Nanobody design against a Ruminococcus heavy metal-binding protein

The surface this nanobody covers takes in parts of two helices, the loops beside them and the adjoining strands of a heavy metal-binding family protein from Ruminococcus. It combines exposed backbone, a methionine and a tyrosine with several charged side chains. All structures and binding outcomes here come from computation, and none has been measured.

Target sequence: MVKMTLGVEGMMCPHCEAHVNEDISKAFKVESVVSDHDANTTVVVAEAAISEGELKKVIDEAGYKLVSYACENA

Starting nanobody: QVQLQESGGGLVQPGGSLRLSCIASGRTDSLGHMGWFRQVPGKERTFVSGINLIRGRIYYVNSVKGRFTISRDRAKNTVYLQMNSLKPEDTAVYYCAAFDRRDAKTYWGQGTQVTVSS

Predicted structure:
């Protein structure tokens, strides 16, 4: 499993979290997606790494901004 | 680089209505969200309602669902909050907010006072 920790700006409320989670889950095969609008983070766990570029595109199109990306084995 | 100007606040009786307006000017083509927050003295600013300008998704805090309606006029870069069935607990300063994806920054208006009192 690979854990990707994303810095995501622009989430204003818990409903924004759910929609970010949904948009990522629709675009990629993932084990889990958890967003936190207070911490400005989205944590994605998947069998294979998803590139920063692919995630940036999905986040931008959802109306937010990807500001950091870290990928590690989980 | 984004300026927000609120209007439409005032004094109203319980059960009354007000319509808030927020006009965005400056660099508005990269805005991802606009919305409304409110603040009671001595407390933190809290979310009320928002609209995702890219996806069209609309959000409300539970306490205002069914009473408040957010909408936008894309041609005027304006977001509205129609507030119906107002209660004394809705009394606050209401702030417009806009998130700009270009610089990843939230911009705020100066606020408009809403007072609900008999």
């Amino acid at each position: 499993m690979v854990k990707m920790t994303l810095g995501v700006e622009g989430m204003m409320c818990p409903h924004c979290e759910a929609h970010v989670n949904e948009d990522i889950s629709k675009a990629f095969k993932v084990e889990s997606v958890v967003s936190d609008h207070d911490a400005n983070t989205t944590v994605v766990v998947a069998e294979a790494a998803i590139s920063e570029g692919e995630l940036k595109k999905v986040i931008d199109e959802a109306g937010y901004k990807l500001v950091s990306y870290a990928c590690e084995n989980a | 680089q984004v300026q927000l100007q609120e209007s439409g606040g005032g004094l109203v009786q319980p059960g009354g209505s007000l319509r808030l307006s927020c006009i965005a000017s400056g660099r508005t083509d990269s805005l991802g969200h606009m919305g409304w927050f409110r603040q009671v003295p001595g407390k933190e600013r809290t979310f009320v309602s928002g609209i995702n300008l890219i996806r069209g998704r609309i959000y409300y805090v539970n306490s205002v669902k069914g009473r408040f309606t957010i909408s936008r006029d894309r041609a005027k870069n304006t977001v509205y909050l129609q507030m119906n069935s107002l209660k004394p607990e809705d009394t606050a300063v209401y702030y417009c907010a806009a998130f700009d994806r270009r610089d990843a920054k939230t911009y705020w208006g100066q606020g408009t006072q809403v007072t609900v009192s008999s």

Residues are numbered sequentially along each chain, without an antibody numbering scheme. At the start, the binder's CDR1 residue H33 and framework residues F37 and F47 gather around the target's M12. CDR2 faces the target helices near H19, D23 and A62, while CDR3 lies across the target's E9, G10 and G63 to K65. Each mutant is built on the running best and compared with it.

The first mutant carries H33I in CDR1, and the modelled interface improves. The histidine rests against the target's M12 and Y64 and hydrogen-bonds to Y64 and the G63 backbone. Isoleucine keeps only the M12 contact, which suggests that a nonpolar neighbour for the methionine is worth more than those hydrogen bonds. This mutant becomes the running best.

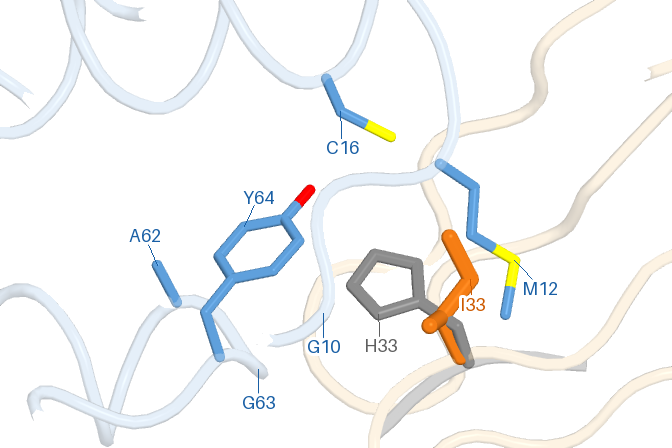
H33I beside the target's M12, G63 and Y64, with the old side chain gray, the new one orange and target residues blue. Here and below, any dashes link polar atoms that lie close in one sampled model; the text goes by what most predictions agree on, which may be fewer bonds.

I54V, in CDR2, leaves predicted affinity about the same. Both side chains lie against the target's G63, so isoleucine's extra carbon appears to add little. The running best keeps I54.

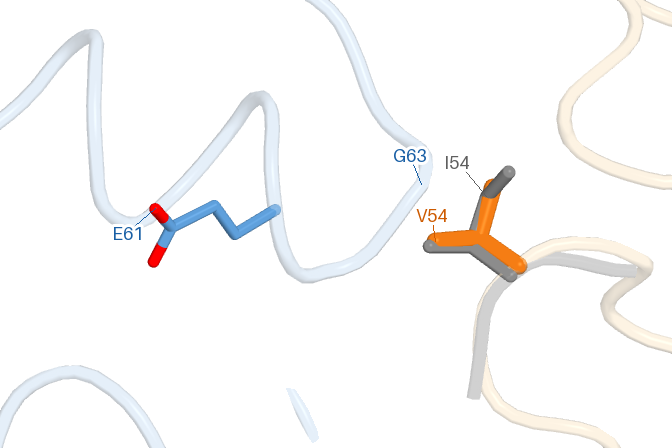
I54V near the target's E61 and G63.

With I54L and the CDR3 replacement F99H together, the nanobody is predicted to bind far worse. Binder I54 covers the target's G63, and F99 sits among the target's E9, G10, Y64 and K65. The mutant cannot be placed reliably, so its contacts are unknown and the loss cannot be assigned to either replacement.

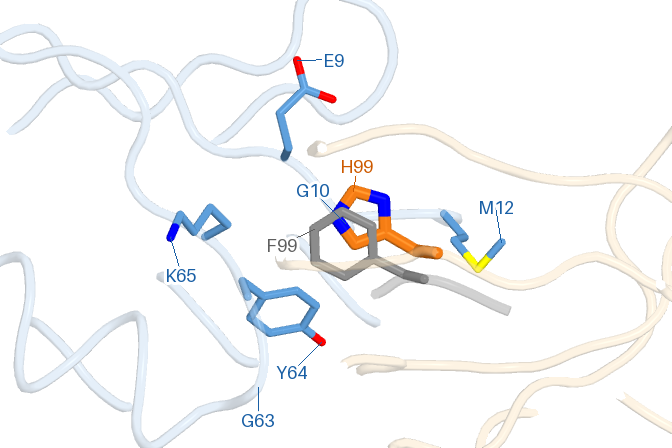
F99H with the target's E9, G10, Y64 and K65.

F99Y alone scores far below the running best, and the model finds no dependable binding arrangement. Tyrosine adds just a hydroxyl to the ring. The site by the target's G10 and Y64 may fit phenylalanine closely, leaving neither room nor a partner for a polar group.

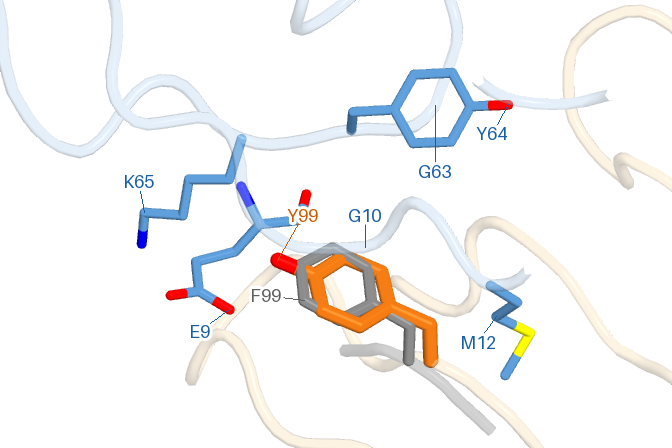
F99Y with the target's G10, M12 and Y64.

For A104I, in CDR3, the predicted effect is negative. Isoleucine retains alanine's contacts with the target's E9 and K65 and also reaches V67. The added contact does not explain the loss, though a branched nonpolar group may crowd the charged residues on these strands.

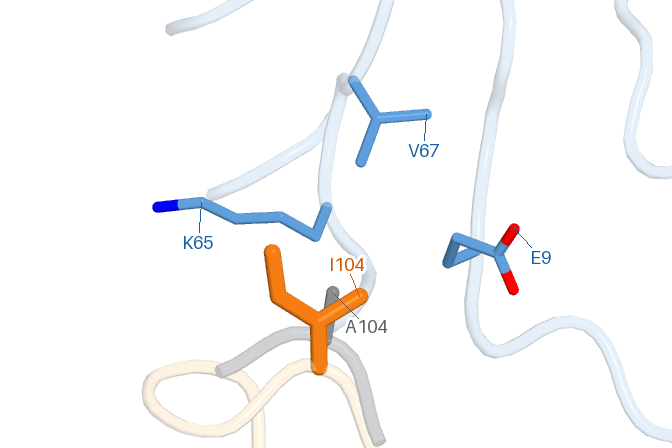
A104I beside the target's E9, K65 and V67.

Combining A98P and R101E in CDR3 lowers predicted affinity sharply. Binder A98 grazes the target's M12, whereas proline makes no consistent contact. Binder R101 hydrogen-bonds to the backbone of the target's D60 and lies along G63 and Y64; glutamate keeps only the G63 contact and brings its negative charge close to D60. Repulsion is plausible, but proline could also distort the loop.

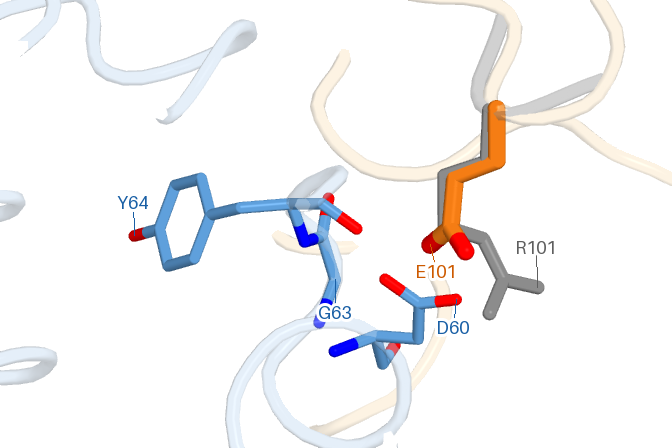
R101E near the target's D60, G63 and Y64.

N52V, in CDR2, scores level with the running best and is not kept. Asparagine's hydrogen bond to the backbone of the target's A62 gives way to faint contact with A62, G63 and Y64. The binder's I54 and R55 lose their contacts with G63 and A62, respectively. Meanwhile, binder R101 exchanges its bond to the D60 backbone for a salt bridge with D60 and a backbone hydrogen bond to the target's K65. These gains and losses may cancel.

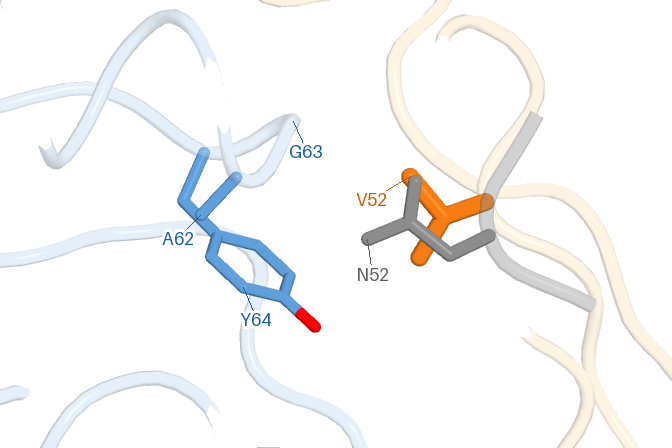
N52V beside the target's A62, G63 and Y64.

The modelled interface deteriorates greatly with F99N, leaving no trustworthy structure of the complex. Asparagine is smaller and more polar than phenylalanine, and probably cannot supply the broad face that meets the target's G10 and Y64.

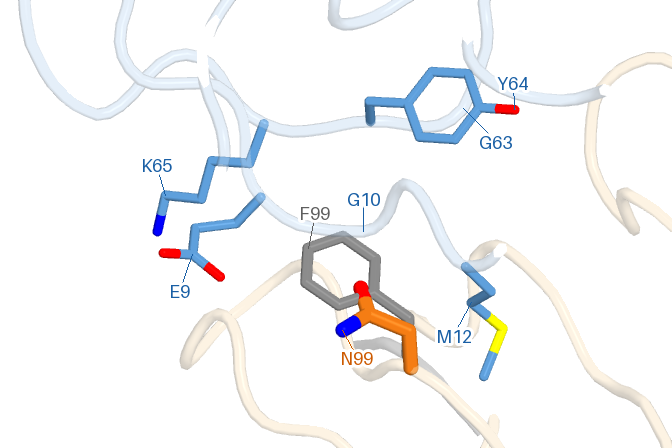
F99N among the target's E9, G10, Y64 and K65.

R101Y is predicted to bind far worse. Tyrosine still meets the target's G63, but the Y64 contact and the hydrogen bond to the D60 backbone disappear. A rigid, neutral ring may be a poor substitute for a long, flexible, positive side chain near the acidic D60.

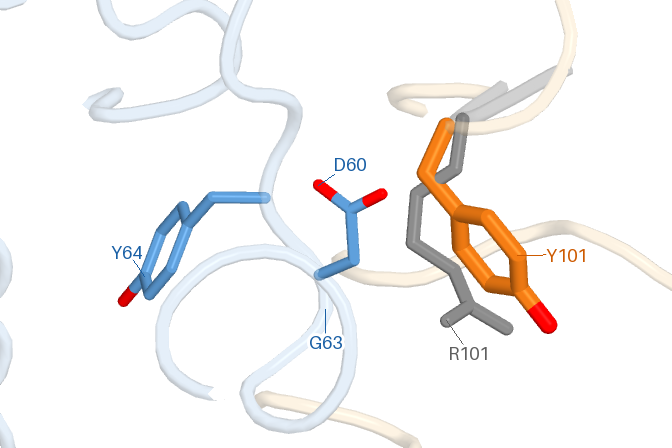
R101Y near the target's D60, G63 and Y64.

R55V, in CDR2, raises predicted affinity. Valine keeps arginine's contact with the target's A62 but gives up the salt bridge to D23, and binder Y59 loses its hydrogen bond to the target's H19. The contacts alone do not account for the gain. An exposed salt bridge may be worth little against the cost of immobilizing arginine, while compact valine suits an alanine neighbour. The running best now carries H33I and R55V.

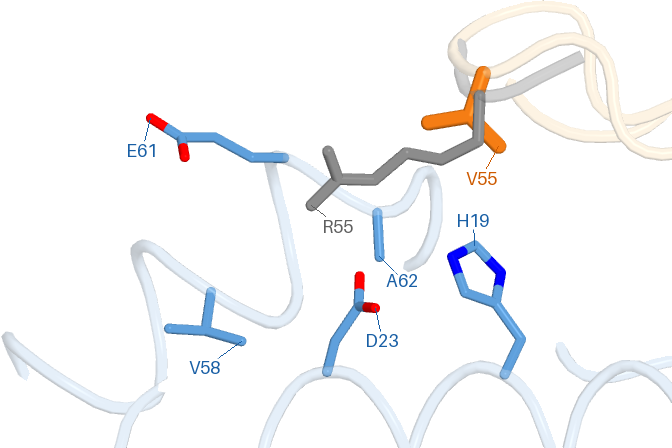
R55V with the target's D23, E61 and A62.

Pairing I33P with the CDR3 replacement T106S has a neutral predicted effect. In the running best, binder I33 touches both M12 and Y64 of the target, and proline does the same. Serine drops threonine's marginal contact with M12. Binder F47 also leaves M12, and Y59 leaves the target's C13 and C16, apparently at little net cost. The pair is not carried forward.

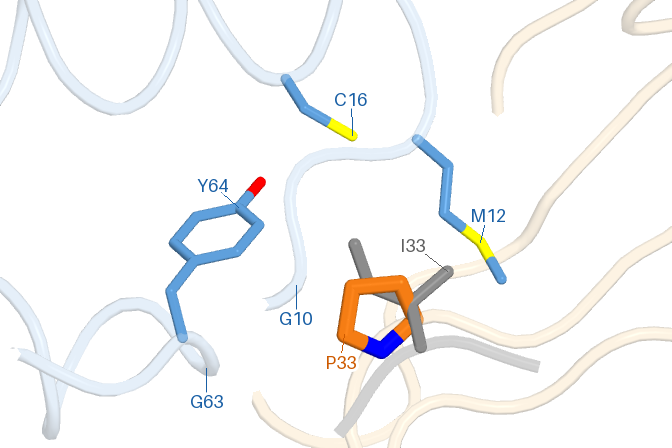
I33P beside the target's M12 and Y64.

G32Q, in CDR1, scores far below the running best. The glycine only brushes the target's G63, and the glutamine mutant yields no credible complex. There may be little room for a side chain here, or the loop may need a backbone shape that favors glycine.

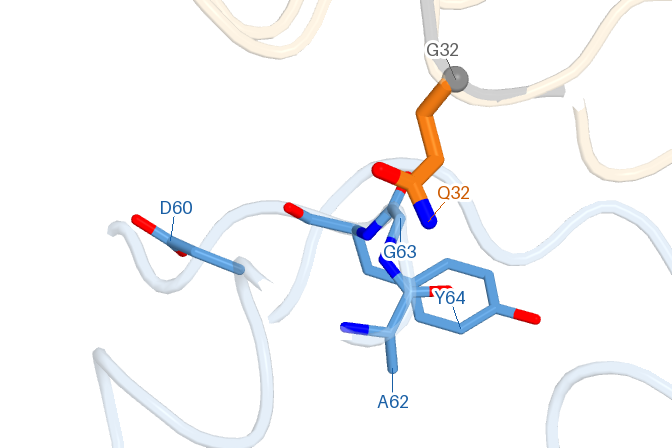
G32Q laid onto the earlier design's pose, near the target's A62, G63 and Y64.

When I33P is combined with I54V, the nanobody is predicted to bind better. Proline maintains the contacts with the target's M12 and Y64, and valine the one with G63. Elsewhere, binder F47 leaves the target's M12, Y59 leaves C16, and R101 loses its hydrogen bond to the D60 backbone. These changes do not explain the improvement, although proline may stiffen CDR1 usefully. Each replacement has appeared in a mutant with an unchanged outcome, so neither can take sole credit. Both join V55 in the running best.

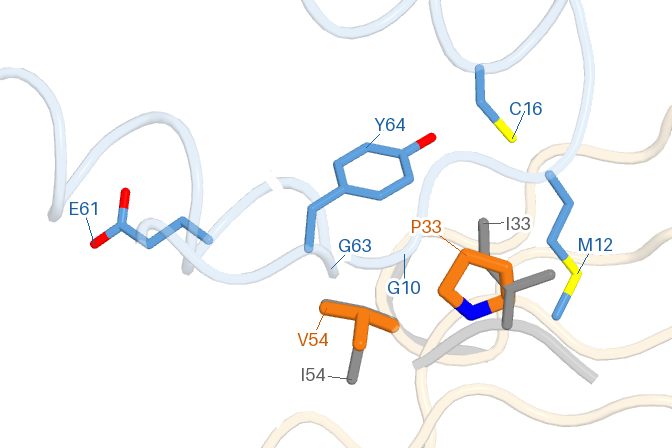
I33P and I54V with the target's M12, G63 and Y64.

A98D with A104R makes the modelled interface deteriorate severely, and no reliable placement emerges. The binder's two alanines sit near the target's M12 and against E9 and K65, respectively. Aspartate would put a charge near the methionine, while arginine would bring bulk and positive charge beside the lysine. Either could be responsible.

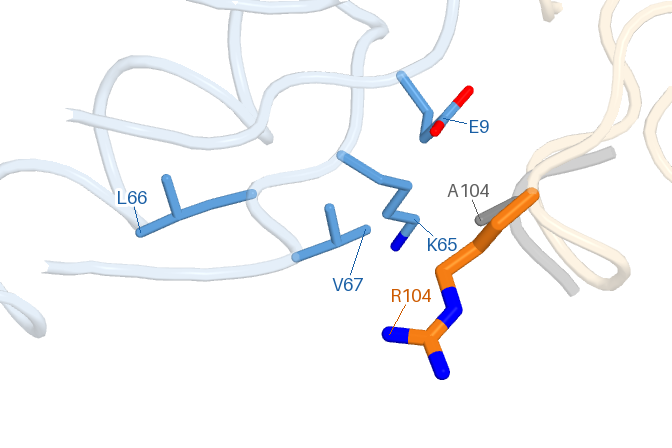
A104R by the target's E9, K65 and V67.

Predicted affinity is far lower with F99G, and the binding geometry becomes uncertain. Glycine removes the whole ring that spans the target's E9, G10, Y64 and K65, probably leaving a gap and loosening CDR3.

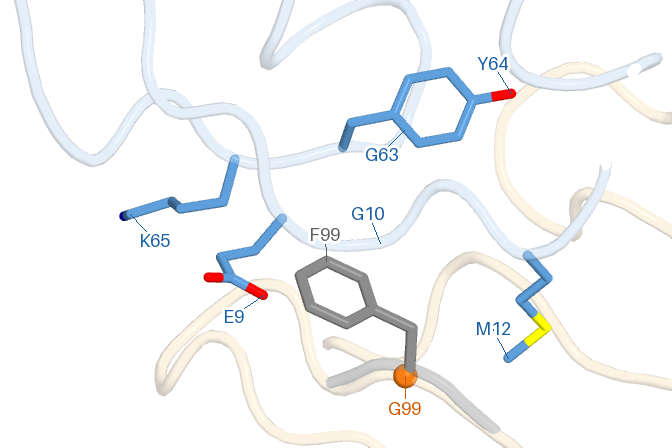
F99G laid onto the earlier design's pose, with the target's E9, G10, Y64 and K65.

R57K, in CDR2, is predicted to bind about equally well. In the running best, arginine lies against the target's H19 and forms a salt bridge with E22, having paired with D23 in the starting design. Lysine keeps the H19 contact without the bridge, suggesting that this charge pair contributes little. R57 stays.

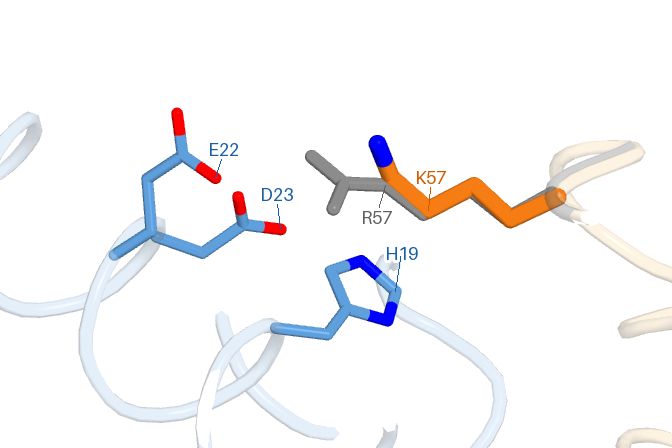
R57K near the target's H19, E22 and D23.

For F99W with R101G, the predicted effect is strongly negative. Tryptophan preserves phenylalanine's contacts and extends to the target's M12, while glycine loses the G63 contact and merely skims K65. Binder F47 gains contact with the target's H15, and A104 loses K65. An oversized ring, the missing arginine or both could underlie the drop.

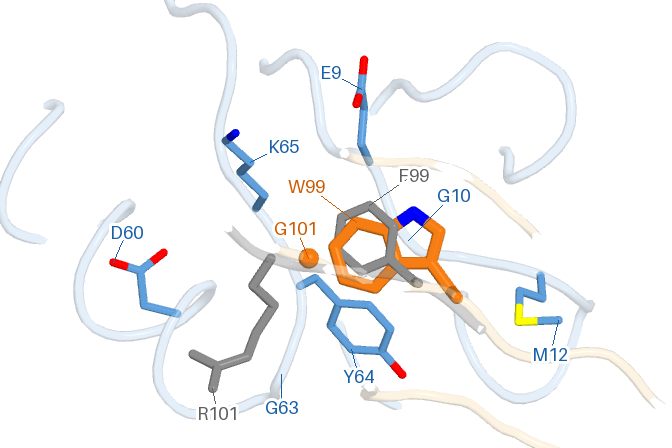
F99W and R101G with the target's G10, M12, G63, Y64 and K65.

The mutant carrying G32A and V55T scores far below the running best. Alanine presses more closely on the target's G63, and threonine stays against A62. Binder R57 switches its salt bridge from the target's E22 to D23, while F47 regains M12 and Y59 regains C16. The contacts offer no clear cause. Crowding at binder position 32 would agree with G32Q, but threonine's added polarity may matter too.

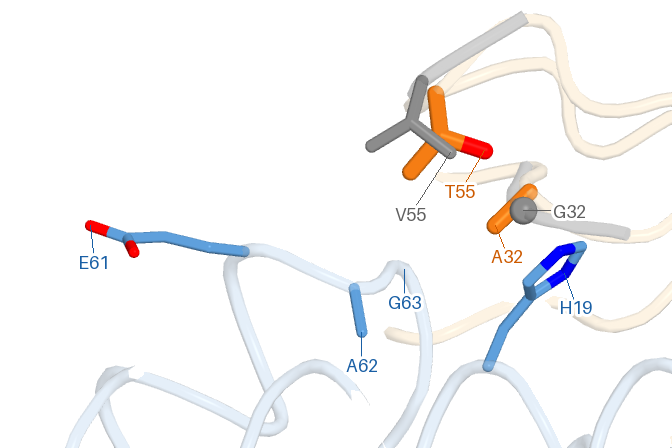
G32A and V55T near the target's E61, A62 and G63.

R101Y, now made on the running best with P33, V54 and V55, again gives much lower predicted affinity. Arginine's contact with the target's G63 becomes a light touch on G63, Y64 and K65. The hydrogen bond to the D60 backbone is already absent in this background, so its loss cannot be the general explanation. Arginine's shape or charge is the likelier requirement.

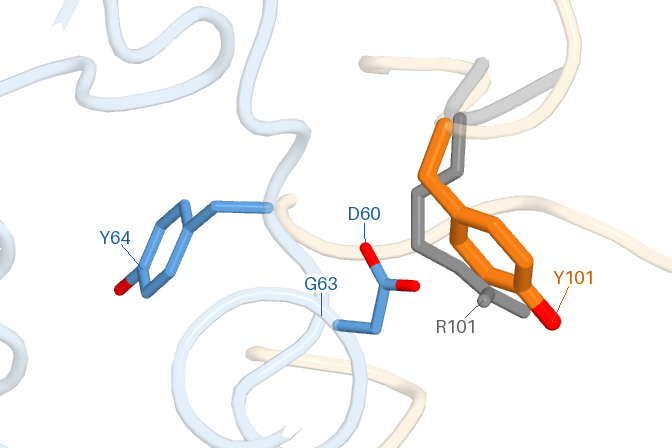
R101Y in the later background, with the target's D60, G63 and Y64.

The best design overall carries H33P, I54V and R55V. It is predicted to bind far better than the starting nanobody, and its interface is modelled with confidence.

Final nanobody: QVQLQESGGGLVQPGGSLRLSCIASGRTDSLGPMGWFRQVPGKERTFVSGINLVVGRIYYVNSVKGRFTISRDRAKNTVYLQMNSLKPEDTAVYYCAAFDRRDAKTYWGQGTQVTVSS

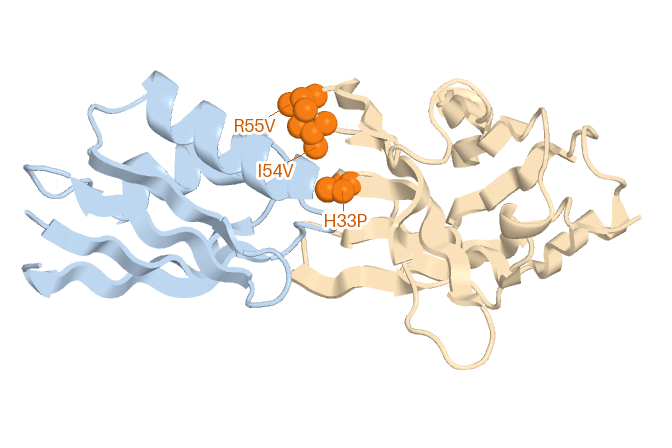
The whole final complex, with the target pale blue, the binder pale orange and side chains that differ from the start as orange spheres.

The predictions favor a closely fitted, largely nonpolar cover over the target's M12 and its A62 to Y64 stretch. On the binder, that means proline or isoleucine at position 33, supported by F37 against the target's M12, and compact valines at 54 and 55 against G63 and A62. Binder F47 meets the target's C13, while Y59 and a backbone hydrogen bond from Y60 engage its H15. Polar contacts from binder positions 52 and 57 appear negotiable, since valine and lysine, respectively, are tolerated there.

The predictions also favor keeping phenylalanine at binder position 99, arginine at 101, glycine at 32 and a small side chain at 104. Every mutant that alters one of these scores below its parent, though some carry a second replacement. The changes to avoid are polarity or a different size at 99, an aromatic ring or probably a negative charge at 101, and added bulk at 32 or 104. On this surface, extra contacts and salt bridges are by themselves a poor guide to predicted affinity.